# Side chain by side chain: a minibinder for a Pedobacter DUF4142 protein

The target is a DUF4142 domain-containing protein from Pedobacter, and the sequence used here may be just one domain of it.

Target sequence: MINLNKMMIVGATTALLFATSCSSPEREHRDKSVEEVDSTIDDTNKAKVNTADIDMDGAEKAFILSVHSQNLYVSELTNLAAKSKHAGLKSFAKKIAPSYIKLTDDIEMIAKGKGVLLERKLSDTQQKEINSIKELSSPTLDQQILQKLQSFQAAYTTLFEEAKNLSNTDLTNYAKNASTVIKAQQAETTKLINEANETGSQSTRPGEVAIK

The binder is a helical miniprotein of 64 residues.

Starting sequence: QDDDDDEIEFYFEIFLELLNSSDARRIREYIAMVRRALRDFRGNQENREMLRFFARRFERVLDQ

The site is mostly helical. One stretch of the target, from Gly58 to Gln70, offers small and nonpolar side chains among polar ones. Another, from Ser151 to Asn165, includes Phe152, Leu159 and the acidic Glu162. The binder meets them with its first and third helices.

All structures and outcomes here are model predictions, not experimental results. Each trial makes one replacement in the binder and compares it with the reference, meaning the best design up to that point.

## Leu16Ala

Leu16, in the binder's first helix, rests against the target's Ser69. After Leu16Ala, the binder is predicted to lose affinity relative to the reference. The model cannot place the variant with confidence, perhaps because alanine's methyl group is too short to cover the surface that leucine does.

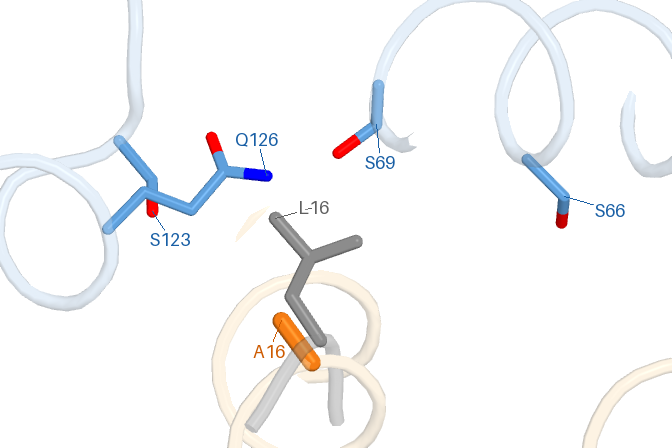
Leu16Ala near the target's Ser66, Ser69, Ser123 and Gln126, with the old side chain gray, the new one orange and target residues blue. These views use one predicted model apiece and draw its polar contacts as dashes; the text goes by what most predictions agree on, which may be fewer bonds.

## Arg60Lys

Arg60, in the third helix, forms a salt bridge with the target's Glu162. According to the structural model, Arg60Lys leaves binding about the same. Lysine keeps the bridge, while the binder moves and its Glu17 meets the target's Thr125. Either positive side chain seems to serve, and the reference keeps arginine.

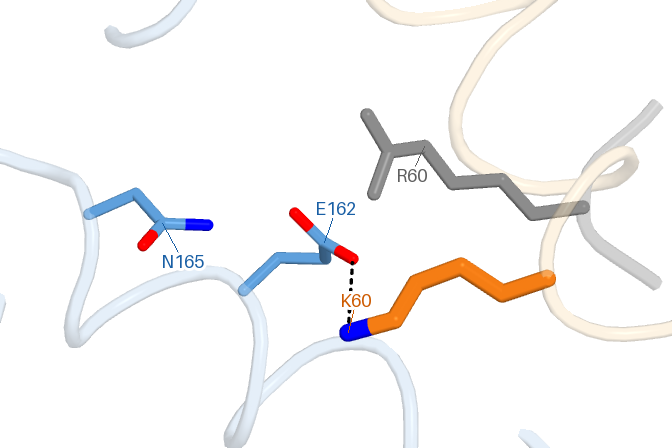
Arg60Lys with the target's Glu162 and Asn165.

## Glu13Asp

Glu13, in the first helix, sits near a like charge, the target's Asp124. From what the model says, Glu13Asp likely has little effect on binding. The shorter acid has no lasting partner, and the repositioned binder's Arg57 gains a hydrogen bond to the backbone of the target's Ala155. Any relief from repulsion is apparently too small to matter, so Glu13 stays.

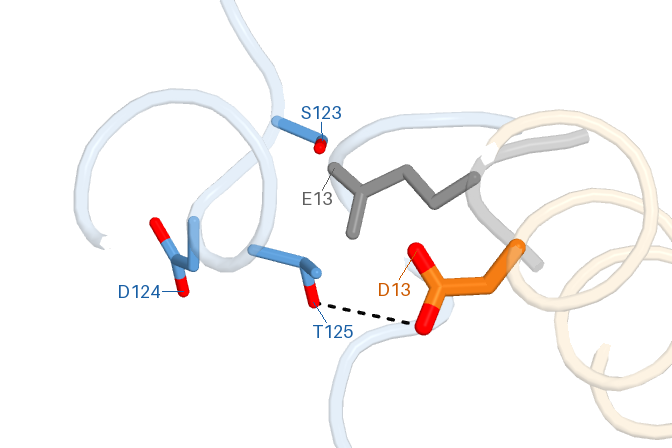
Glu13Asp beside the target's Ser123, Asp124 and Thr125.

## Phe53Lys

Phe53, in the third helix, lies against the target's Ala59, Ala62, Phe63 and Glu162. With Phe53Lys, predicted affinity falls below that of the reference, and no reliable arrangement of the complex emerges. Lysine could in principle pair with Glu162, but the rest of this patch is nonpolar and probably a costly place to bury a charge.

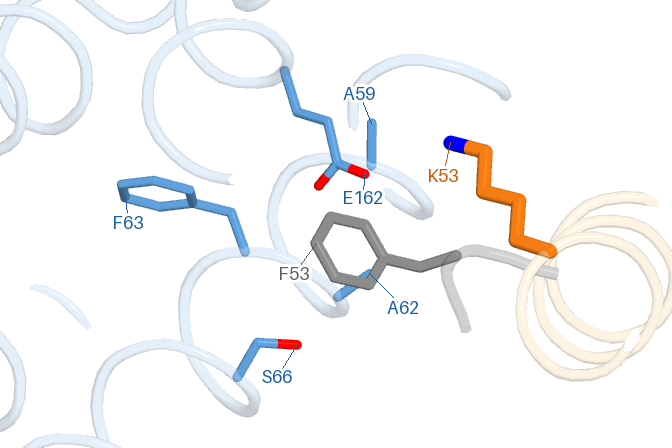
Phe53Lys among the target's Ala59, Ala62, Phe63 and Glu162.

## Asp4His

Asp4 belongs to the acidic run that opens the first helix and has no consistent contact with the target. In the structural model, Asp4His leaves binding essentially unaffected. The binder sits differently, but histidine finds no steady partner either, which may be why the replacement matters so little. It is not kept.

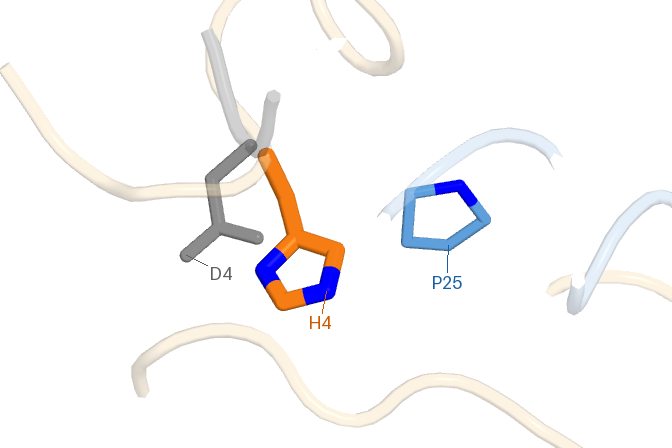
Asp4His near the target's Pro25, with the old binder laid onto the new pose.

## Asp3Ala

Its neighbor Asp3 also makes no lasting contact. The model suggests that Asp3Ala likely has no real effect on binding. Alanine stays clear of the target too, although the binder moves and its Glu17 reaches the target's Thr125. This charge appears dispensable, but removing it earns nothing and the reference stands.

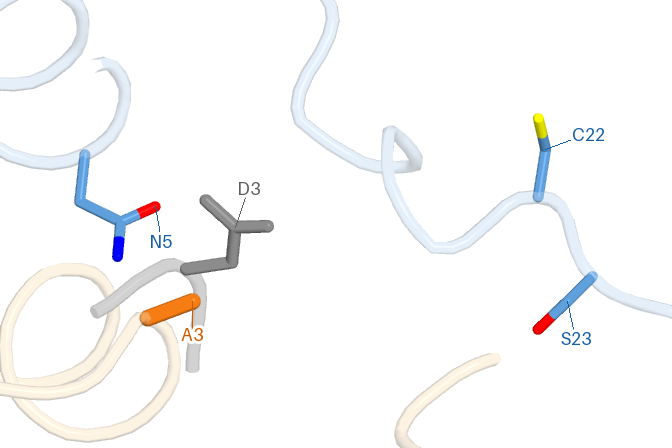
Asp3Ala with the target's Asn5, Cys22 and Ser23.

## Phe53His

This trial offers a different ring to the target's Ala59, Ala62, Phe63 and Glu162, the surroundings of the binder's Phe53. After Phe53His, the binder is expected to have lower affinity than the reference, and its placement becomes uncertain. Histidine is flat and aromatic, but also smaller and more polar, so a ring alone does not seem to satisfy this patch.

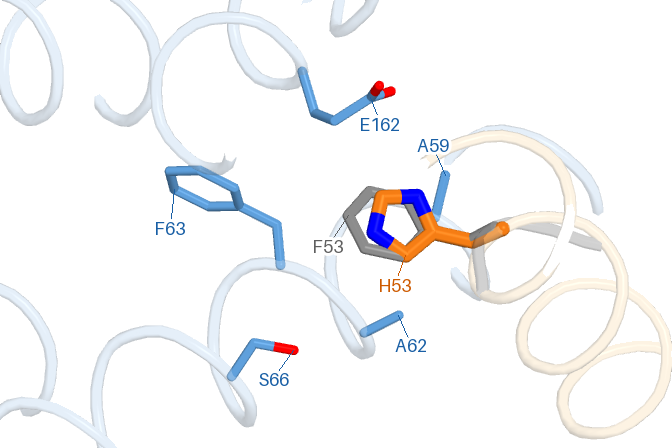
Phe53His laid onto the earlier design's pose, by the target's Ala59, Ala62, Phe63 and Glu162.

## Arg42Gln

Arg42 sits in a binder loop, without a steady partner on the target. According to the structural model, Arg42Gln makes little difference to binding. The binder's position changes, but glutamine likewise stays out of the interface. The positive charge seems unnecessary here, though the replacement is not carried forward.

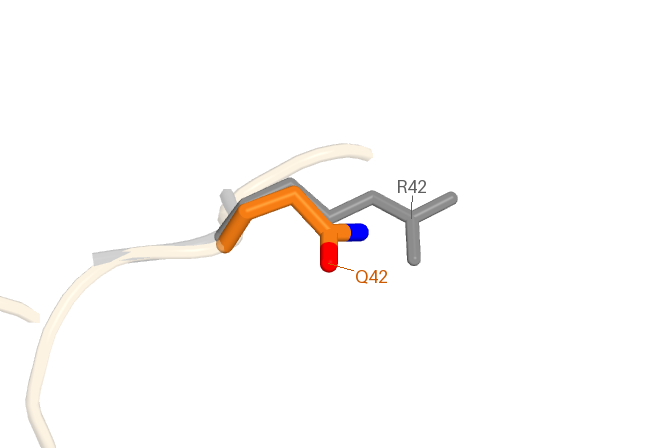
Arg42Gln with the old binder laid onto the new pose and no target residue close enough to draw.

## Arg42Leu

The same loop arginine, still free of target contacts, now gives way to a nonpolar side chain. From what the model says, Arg42Leu likely diminishes binding. The variant has no dependable position on the target, and lost contacts cannot explain that. Since glutamine is tolerated, one possibility is that the loop needs a polar residue to keep its shape.

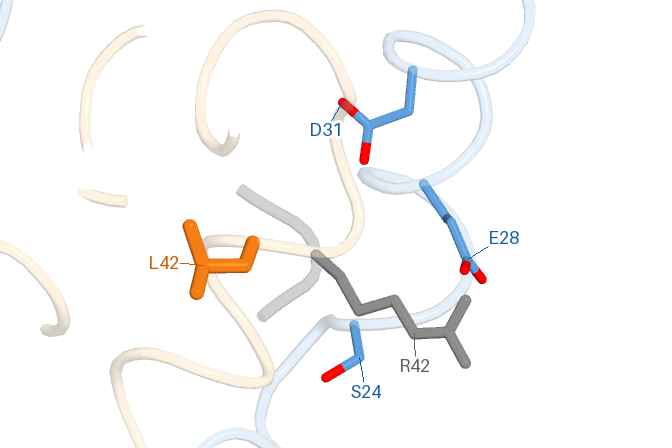
Arg42Leu laid onto the earlier design's pose, with the target's Ser24, Glu28 and Asp31.

## Phe53Val

Here valine takes the place of the ring that touches the target's Ala59, Ala62, Phe63 and Glu162. After Phe53Val, the binder shows a predicted loss in affinity, and the model again fails to settle on a complex. Valine is nonpolar but probably too short to span the patch, and its branching near the backbone is less suited to a helix.

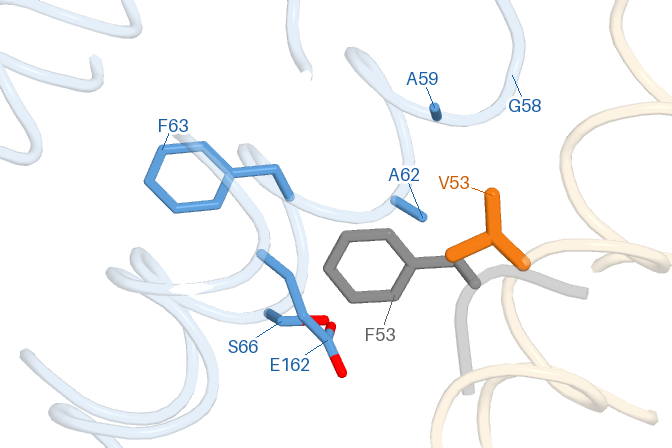
Phe53Val among the target's Ala59, Ala62, Phe63 and Glu162.

## Glu46Thr

Glu46, in the third helix, leans on the target's Lys61 and forms a salt bridge with it. According to the structural model, Glu46Thr greatly increases binding, and the variant becomes the reference.

The binder settles into a new position, with Thr46 hydrogen bonded to the backbone of Met56 in a target loop. A bridge between long, flexible side chains is often worth little when exposed to water. A short side chain gripping the backbone may fix the helix more precisely, though the repositioning could contribute too.

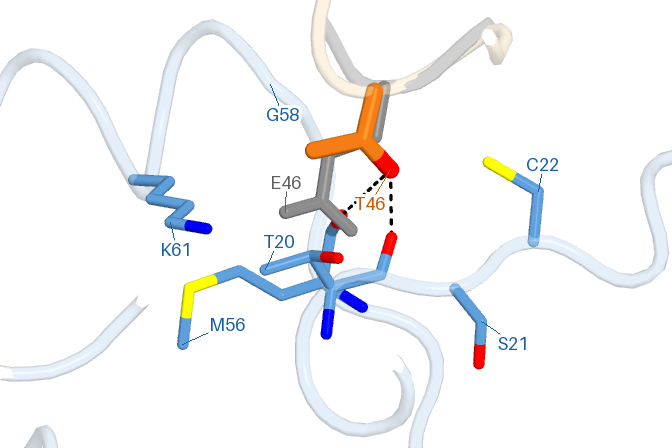
Glu46Thr near the target's Met56, Gly58 and Lys61, with the old binder laid onto the new pose.

## Asn20Val

In the new reference, the first helix's Asn20 touches the target's Phe152. The model indicates that Asn20Val likely weakens binding a great deal. The binder shifts, and valine meets the target's Tyr73 as well as Phe152. Those contacts look agreeable and do not explain the loss; the position may need a polar group or dislike valine's branched shape.

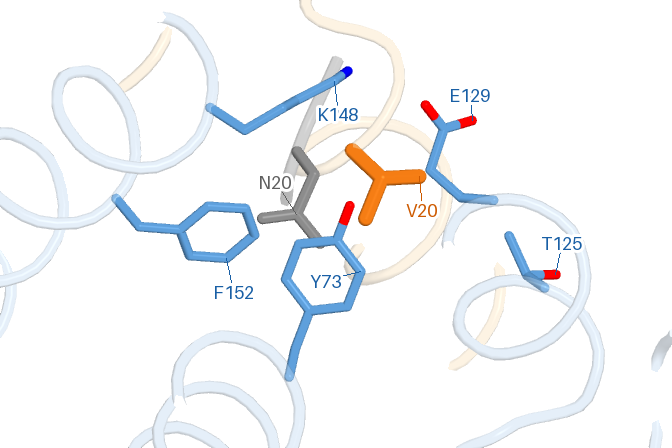
Asn20Val near the target's Tyr73 and Phe152, with the old binder laid onto the new pose.

## Glu49Gly

Glu49, in the third helix, rests on the target's Gly58 and hydrogen bonds to its backbone, but also lies close to the negatively charged Asp57. After Glu49Gly, the binder is predicted to gain affinity over the reference, so this replacement joins Glu46Thr.

The binder moves again, and glycine only grazes the target's Gly58 and Ala59. Removing the repulsion, or making room for a closer approach, seems to outweigh both the lost hydrogen bond and glycine's usual cost in a helix.

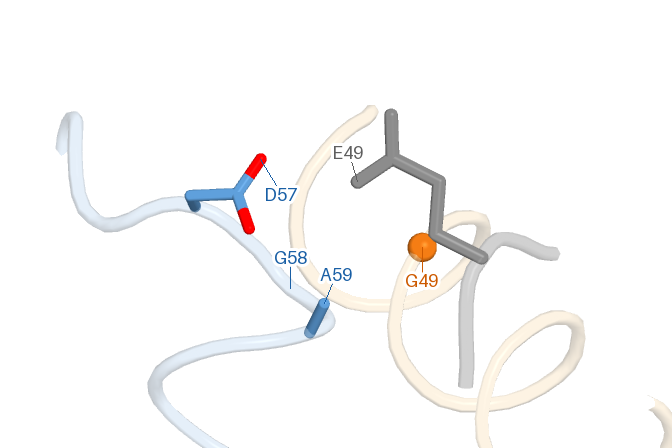
Glu49Gly facing the target's Asp57, Gly58 and Ala59.

## Phe12His

Phe12, in the first helix, covers the target's Leu65 and Ser66. In the structural model, Phe12His leaves binding roughly unchanged. Histidine still touches Leu65 and now hydrogen bonds to Ser66. As the binder adjusts, its Glu13 meets the target's Ser123 and its Leu16 meets Gln70. This partly polar spot seems to accept either ring, and Phe12 is retained.

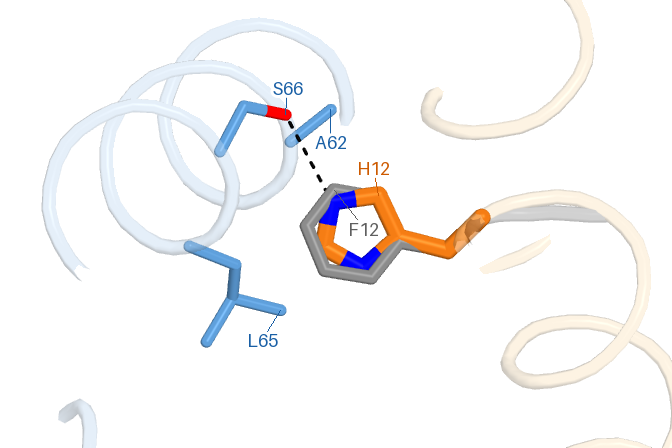
Phe12His by the target's Ala62, Leu65 and Ser66, with the old binder laid onto the new pose.

## Leu16Glu

The binder's Leu16 still lies against the target's Ser69. From what the model says, Leu16Glu likely diminishes binding. Glutamate hydrogen bonds to Ser69 in a shifted complex, but that may not repay the cost of drawing a charge out of water. Taken with the alanine result, this suggests the position needs both bulk and nonpolar character.

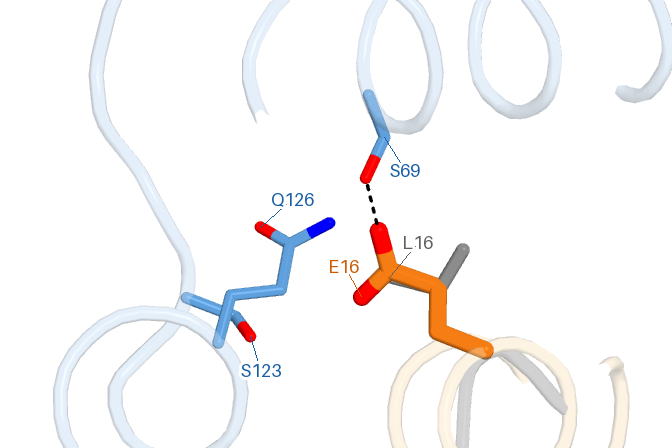
Leu16Glu near the target's Ser69, Ser123 and Gln126, with the old binder laid onto the new pose.

## Phe15Leu

Phe15, in the first helix, just brushes the target's Ser66 and Leu159. After Phe15Leu, the binder is predicted to lose much of its affinity, and the model cannot dock it convincingly. Such light contacts hardly account for so large an effect. The ring may instead brace the binder's own helices, holding other side chains in place.

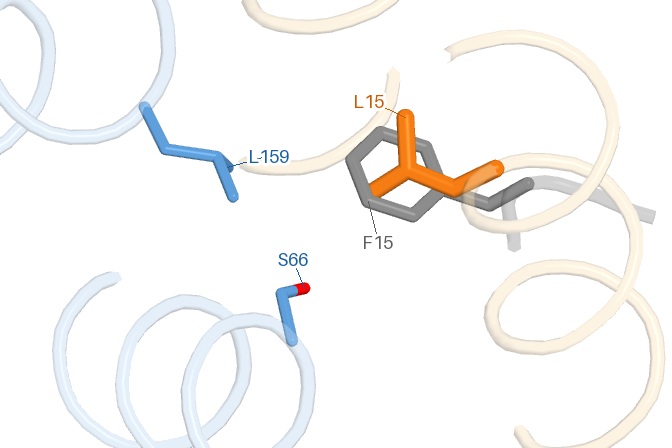
Phe15Leu laid onto the earlier design's pose, with the target's Ser66 and Leu159.

## Phe53Leu

In the current reference, Phe53 reaches the target's Leu159 as well as Ala59, Ala62, Phe63 and Glu162. According to the structural model, Phe53Leu sharply decreases binding, leaving no well-defined complex. Leucine is nonpolar and comfortable in a helix, so those qualities appear insufficient. Together with lysine, histidine and valine, it points to a need for a broad, flat, nonpolar side chain.

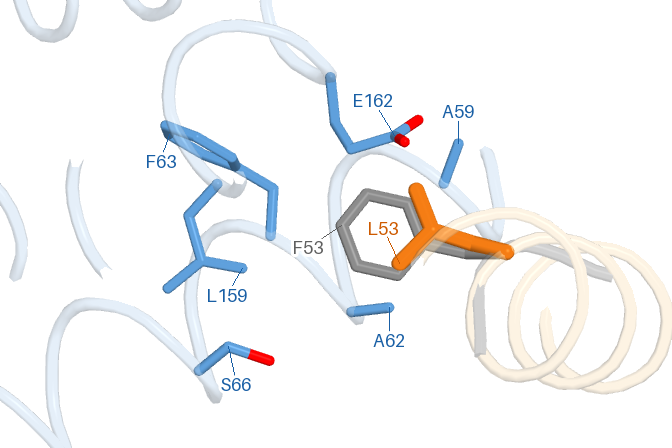
Phe53Leu laid onto the earlier design's pose, among the target's Ala59, Ala62, Phe63, Leu159 and Glu162.

## Arg57Val

Arg57, in the third helix, hydrogen bonds to the target's Thr158 and lies along both Thr158 and Glu162. From what the model says, Arg57Val likely enhances binding, and the variant becomes the reference.

Valine nestles against the target's Leu159 and Glu162. The binder also shifts, bringing its Leu19 onto the target's Ala155 and its Arg60 onto Thr158. A compact nonpolar group probably suits Leu159 better than arginine does and lets neighboring residues close in.

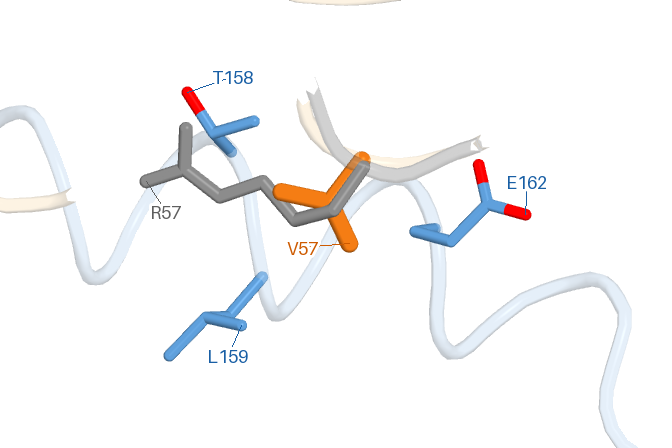
Arg57Val by the target's Thr158, Leu159 and Glu162, with the old binder laid onto the new pose.

## The resulting design

The best design carries Glu46Thr + Glu49Gly + Arg57Val, all in the third helix. It is predicted to bind far better than the starting design, with a confidently modelled interface.

Final sequence: QDDDDDEIEFYFEIFLELLNSSDARRIREYIAMVRRALRDFRGNQTNRGMLRFFARVFERVLDQ

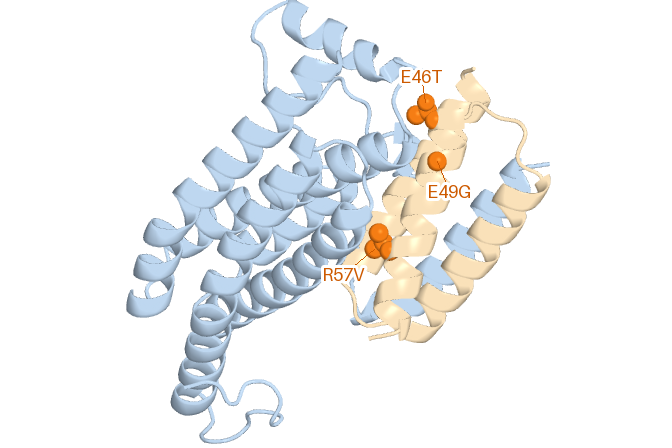
The whole final complex, with the target pale blue, the binder pale orange and the side chains that differ from the start as orange spheres.

## What this target wants

The predictions favor a nonpolar center built around the binder's Phe53, which spans the target's Ala59, Ala62, Phe63, Leu159 and Glu162. No alternative tried there matches it. The binder's Met50 and Phe54 also cover the target's Ala62, though neither is tested, and a compact valine at 57 extends the packing against Leu159.

In the first helix, the predictions favor leucine at 16 against the target's Ser69, and phenylalanine at 15 despite its light contact. Position 20 prefers asparagine to valine, and in the final model it hydrogen bonds to the target's Gln70 beside Phe152. Position 12 accepts phenylalanine or histidine.

At the edges, the model prefers threonine at 46, within reach of the target's Met56 backbone, and glycine over glutamate at 49, near the target's Asp57. Position 60 can be arginine or lysine facing Glu162, which the binder's Arg56 also bridges in the final model.

The predictions argue against shrinking the rings at 15 and 53, putting charge at 16 or 53, and placing leucine at loop position 42. They also caution against counting bonds: each retained replacement gives up an existing salt bridge or hydrogen bond for a smaller side chain that appears to fit better.